# A minibinder for acyl carrier protein

Target, acyl carrier protein from Pseudomonadota: MNARDPVELARAALLGVAPDLAGERIEPDTPFRDQFDFDSMDFMHFVAGLAKTTGLDIPERDYPRLQSLRDCARYLEEHGWRAA

Starting binder, 93 residues: SRRFDVFPDYFSEEAEEEIERILEEYARGEIGKAEVARRLARVLERELPELVREVGREEIERHIRRLLEHAGRDPEGLVFLFYRLVDDLVRAQ

Computed backbone of the complex, before any changes:
């Protein structure tokens, strides 16, 4: 696992909330809630974990941009989480 | 009208504006969680009566209060989280 890969960072945060997904294929372009049970509490815990791992301040107004692995990766890239 | 692309069109424009006003008042500290939950549940009773009948008014208010316990005070974020909660409840039926 490449710790600087934004998709892998998002996946790791997801597994922190839902460890039963380990080993499961998660479609990058499909919203989380369309693939598995992922309620609003799960989502808020996911964002908290992602923020903690990355050191980013993720304001609640940005939450609509974090609905899939691809969305999260794009968001992280915008905040400098890819190789410069 | 569709306030967010990721959700179905649940609410009239008037209801969307009402939801925003309620959550803005909460964000400013003008009303508390219980009052927000009561007012938002009333909007749902009007706009999505089948949902309220299936889930129950008290249970909807409990979901809203729990959401507010974990959320911050950003009005735009609160609106998104409320819409998501409604969509979660609809999908669970």

The site on the target has a hydrophobic center formed by M41, F43, M44, Y63 and P64. A polar patch around R33, D34, D39 and S40 borders it, as do E60, R61 and Q67. The binder meets this surface with helices 4 and 5, the loop between them, and a loop near its N-terminus.

All structures and binding effects here are computed, and would have to be confirmed by experiment. Each mutant makes one change to the baseline, the best design up to that point.

## 1. L81Y

Binder L81, in helix 5, rests against target M44 and Y63. With tyrosine here, the design is predicted to bind more weakly, and the baseline stays. The mutant has no reliable modelled pose, so its contacts are unknown. A rigid ring tipped with a hydroxyl may fit poorly in the space leucine fills.

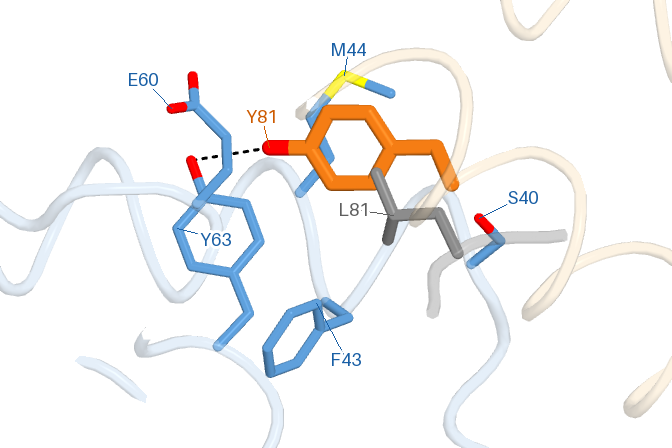
L81Y near target S40, F43, M44, E60 and Y63, with the old side chain in gray, the new one in orange and target residues in blue. Each close-up shows one of several predicted models, with close polar atoms joined by dashes; the text goes by what most predictions agree on, which may be fewer bonds.

## 2. F80R

The ring of binder F80, also in helix 5, lies against target Y63, P64 and Q67. Predicted affinity decreases sharply with arginine, and the change is dropped. The complex cannot be modelled with confidence. A flexible, charged chain is probably a poor substitute for a flat ring on this largely nonpolar surface.

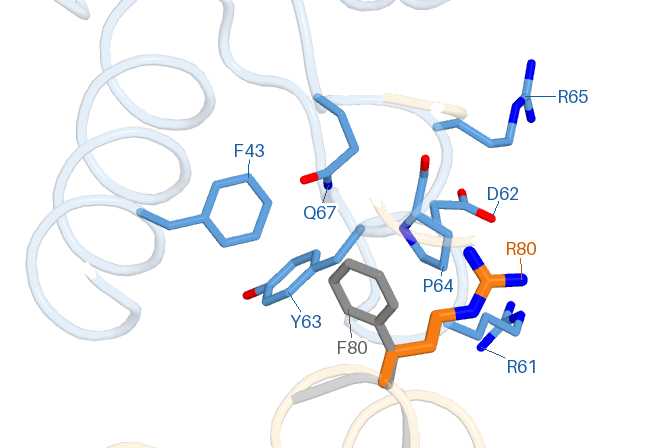
F80R, laid onto the earlier design's pose, with target F43, R61, D62, Y63, P64, R65 and Q67.

## 3. V6I

Binder V6, in the N-terminal loop, has no consistent contact with the target. The isoleucine mutant is predicted to bind more tightly and becomes the baseline. I6 reaches target Q67, which suggests that one extra carbon extends the edge of the interface while preserving valine's branched shape.

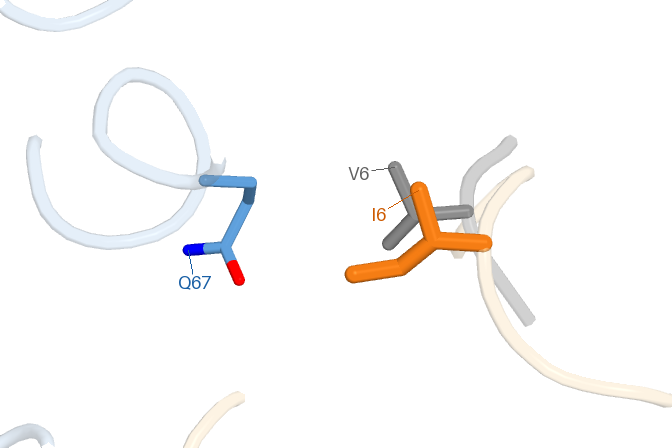
V6I beside target Q67.

## 4. F80M

In this baseline, binder F80 touches target F43, Y63 and P64. Methionine is computed to be strongly unfavorable, so F80 stays. No dependable pose emerges. Since methionine is nonpolar, hydrophobicity alone seems insufficient here, and the ring's breadth and rigidity may matter.

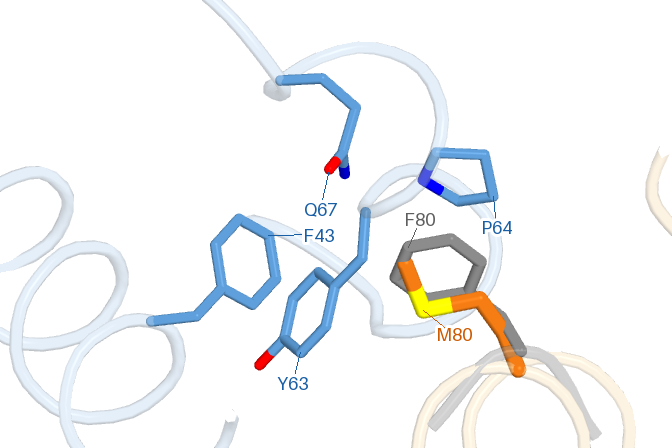
F80M with target F43, Y63, P64 and Q67.

## 5. L81I

Binder L81 still contacts target M44 and Y63. Predicted affinity is lower with its isomer, isoleucine, and leucine is retained. I81 touches both residues and also target E60, while binder E76 loses contact with target R61. Branching closer to the backbone may shift how the helix sits. Taken with L81Y, this suggests a position sensitive to shape.

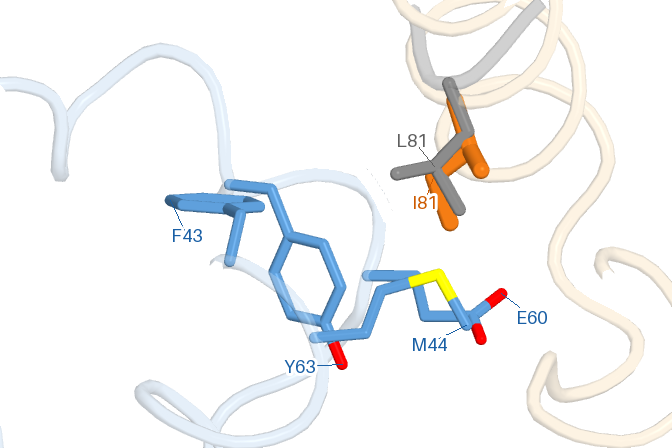
L81I among target F43, M44, E60 and Y63.

## 6. A71Q

Binder A71, in the loop after helix 4, only grazes target M44 and E60. Glutamine greatly reduces predicted binding and is not kept. The mutant's placement on the target is uncertain, but a plausible explanation is that a long polar chain cannot fit where alanine's methyl group sits.

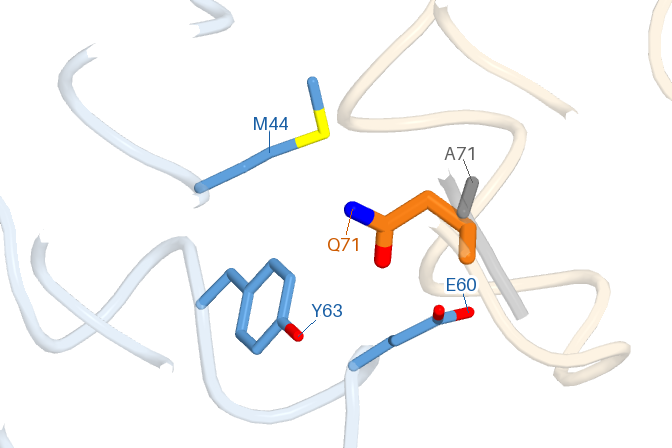
A71Q near target M44, E60 and Y63.

## 7. D74Q

Binder D74, in the same loop, lies against target R61, forming a salt bridge with it and a hydrogen bond to its backbone. The glutamine mutant is predicted to bind more weakly, leaving the baseline as it is. Q74 hydrogen-bonds to the backbone of target E60 instead, and binder D88 loses contact with target D39. The neutral amide apparently cannot make up for the missing charge pair.

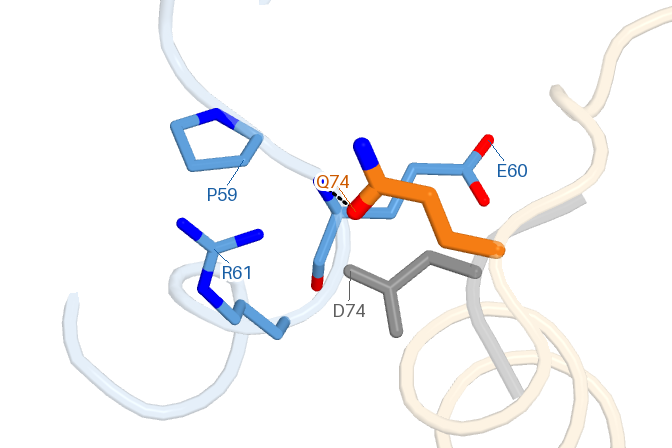
D74Q with target P59, E60 and R61.

## 8. L85V

Binder L85, in helix 5, makes only marginal contact with target S40. Predicted affinity increases with valine, and the change is carried forward. V85 touches S40 just as lightly, so the contacts do not explain the gain. A smaller side chain may simply be easier to accommodate.

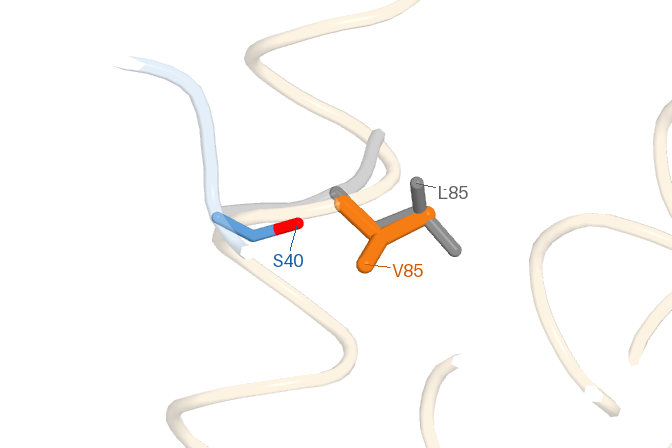
L85V beside target S40.

## 9. F80V

Binder F80 now sits against target Y63 and P64. With valine, predicted affinity is much lower, and the baseline keeps phenylalanine. V80 retains P64 but loses Y63. New contacts from binder I6 to target P64 and binder L81 to target E60 do not compensate. As with arginine and methionine, the likely cost is the loss of a broad aromatic face.

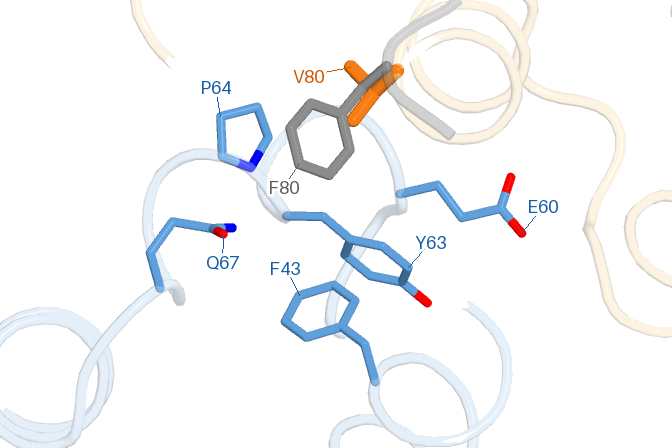
F80V with target F43, E60, Y63, P64 and Q67.

## 10. D74N

Binder D74 holds its salt bridge to target R61 in the current baseline. Asparagine is computed to be strongly unfavorable and is discarded. N74 merely brushes target E60 and R61. Because asparagine is nearly the same size as aspartate, and both amides lose the salt bridge, negative charge is probably what this position needs.

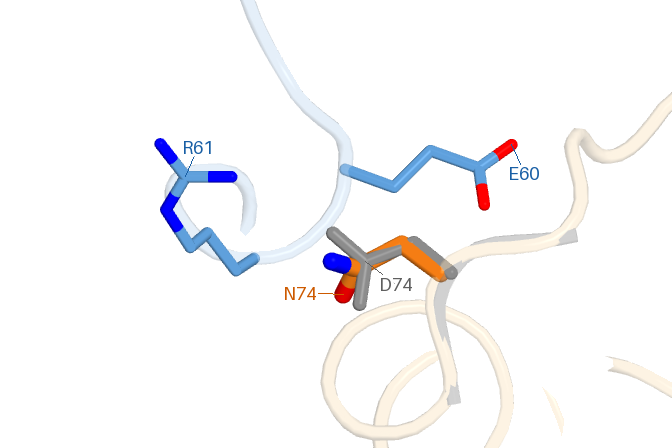
D74N near target E60 and R61.

## 11. F7Q

In the baseline, binder F7 of the N-terminal loop leans on target R33. Predicted binding falls steeply with glutamine, so F7 remains. Q7 makes no lasting contact with the target. An aromatic ring offers arginine a flat surface to lie against, and it may also help hold the binder's loop in place.

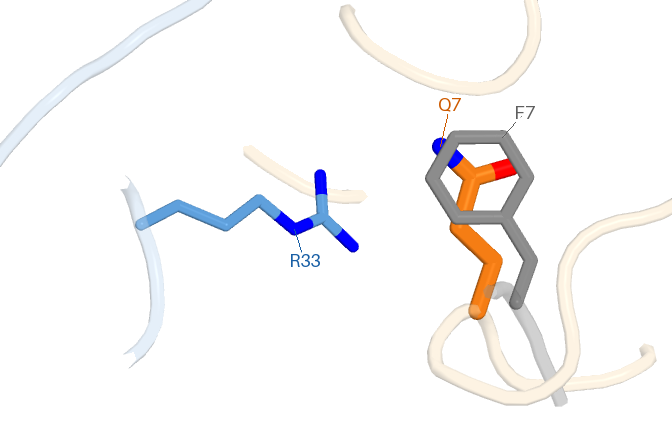
F7Q beside target R33.

## 12. G77M

Binder G77, in helix 5, is just within reach of target E60 and R61. The methionine mutant is predicted to bind far more weakly and is set aside. Its pose is unresolved. Having no side chain may let glycine bring the helix close to the target, where methionine would crowd it.

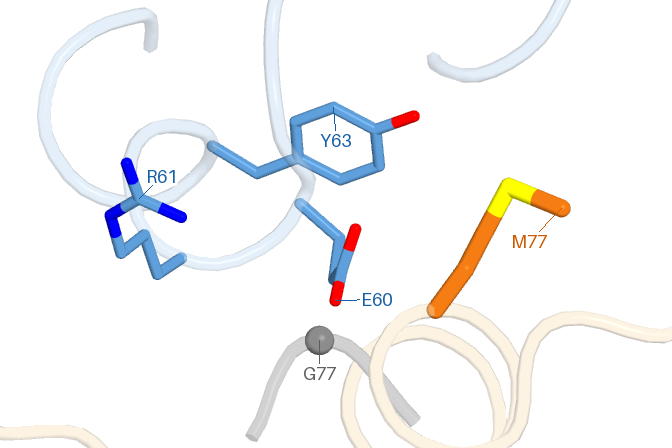
G77M with target E60, R61 and Y63.

## 13. R84Y

Binder R84, in helix 5, contacts target S40 and F43 and hydrogen-bonds to Q67 and the F38 backbone. It also lies near the like charge of target R33. Predicted affinity is much higher with tyrosine, making this mutant the baseline.

Y84 keeps the F38 hydrogen bond and the S40 and F43 contacts, gives up Q67, and rests against R33 and D39. Elsewhere, binder I6 gains target P31, and binder D88 comes near the like charge of target D39. Tyrosine probably helps by removing repulsion from R33 while supplying a ring for packing and a hydroxyl for hydrogen bonding.

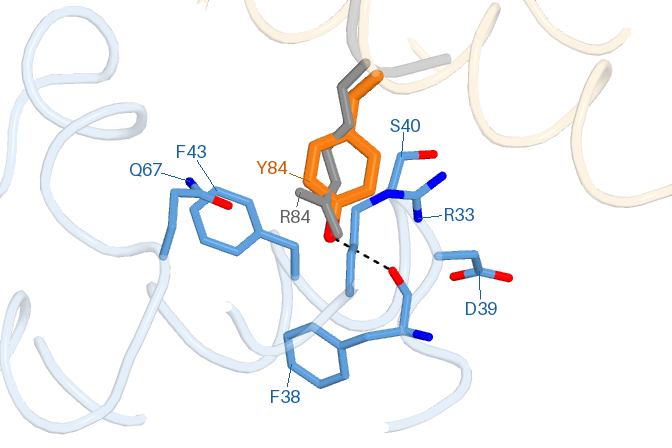
R84Y among target R33, F38, D39, S40, F43 and Q67.

## 14. G72K

Binder G72, in the loop after helix 4, hydrogen-bonds to target E60 through its backbone. Predicted binding is essentially unchanged with lysine, and glycine stays. K72 preserves the bond and adds contact with E60, but forms no salt bridge. The useful interaction here seems to belong to the backbone.

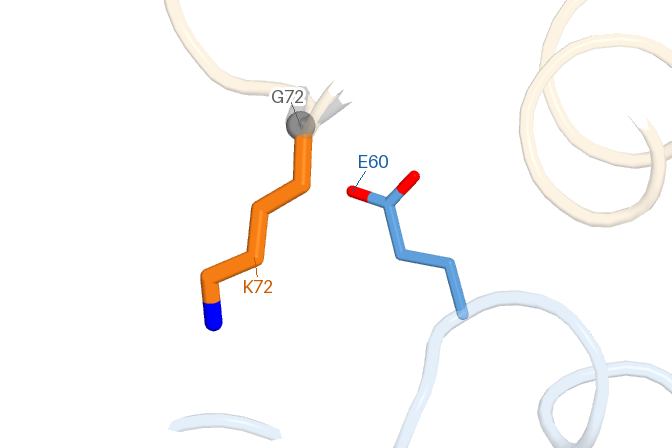
G72K beside target E60.

## 15. V85N

Binder V85 lightly touches target S40. Asparagine leaves predicted affinity about the same, so the baseline keeps valine. N85 has the same faint contact. Both residues are smaller than the original leucine, hinting that size matters more than polarity here.

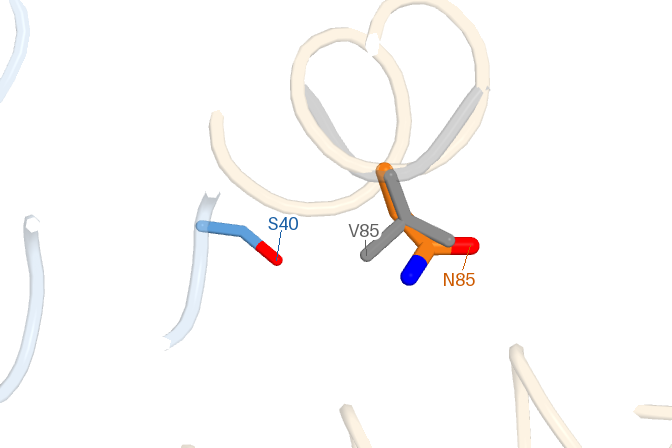
V85N beside target S40.

## 16. Y84I

Binder Y84 contacts target R33, D39, S40 and F43 and hydrogen-bonds to the F38 backbone. Predicted affinity decreases greatly with isoleucine, and tyrosine is retained. I84 reaches only S40 and F43, although binder F80 gains target Q67. Isoleucine is also uncharged, so removing arginine's charge is unlikely to be the whole benefit of tyrosine. Its reach and hydrogen bond probably count too.

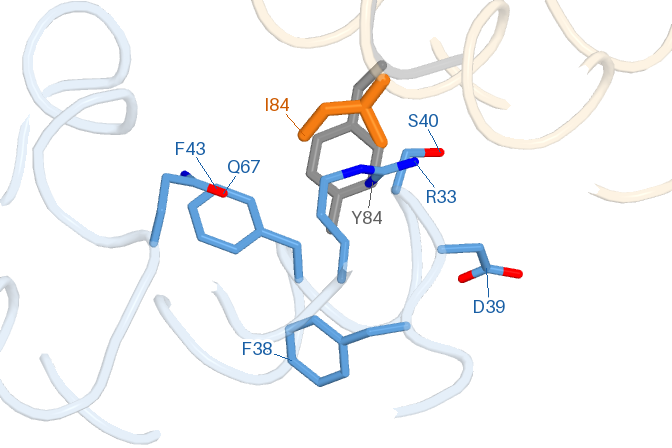
Y84I among target R33, F38, D39, S40, F43 and Q67.

## 17. H70Y

Binder H70, in helix 4, lies against target M41 and M44. The tyrosine mutant is predicted to bind about as tightly, and histidine stays. Y70 touches the same methionines, which suggests that either ring covers them adequately.

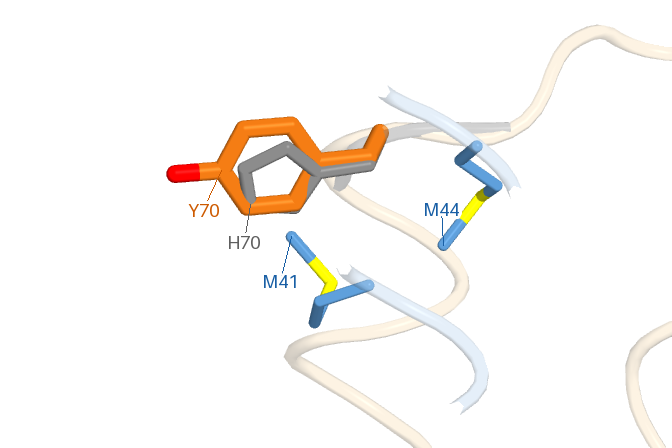
H70Y with target M41 and M44.

## The resulting design

The best design overall is mutant 13, which carries V6I, L85V and R84Y. It is predicted to bind much more tightly than the starting binder, and its interface is modelled with confidence.

Final sequence: SRRFDIFPDYFSEEAEEEIERILEEYARGEIGKAEVARRLARVLERELPELVREVGREEIERHIRRLLEHAGRDPEGLVFLFYYVVDDLVRAQ

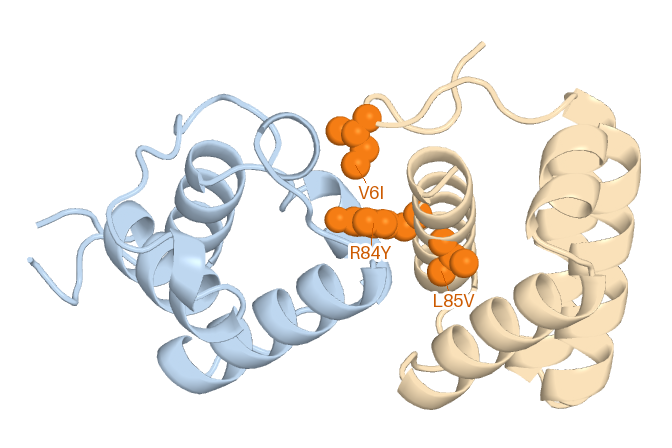
The final complex, with the target in pale blue, the binder in pale orange and the side chains that differ from the start as orange spheres.

## What this target wants

The predictions favor a closely fitted hydrophobic center, with binder F80 over target F43, Y63 and P64, and binder L81 against target M44 and Y63. Every replacement tried at these positions lowers predicted affinity, even the nonpolar ones. At binder position 70, histidine and tyrosine serve similarly over target M41 and M44.

Near target R33, the predictions favor binder F7 and especially Y84, which combines a neutral ring with a hydrogen bond to the target F38 backbone. Binder D87 and D88 form salt bridges with R33, and binder R91 with target D34, though no mutant tests these pairs. Across the site, the charged D74 is preferred to either amide opposite target R61.

At the margins, the predictions favor isoleucine at binder position 6, reaching target P31 and Q67, and a compact residue at 85. They argue against long side chains at binder positions 71 and 77, against losing the rings at 7, 80 and 84, and against neutralizing 74.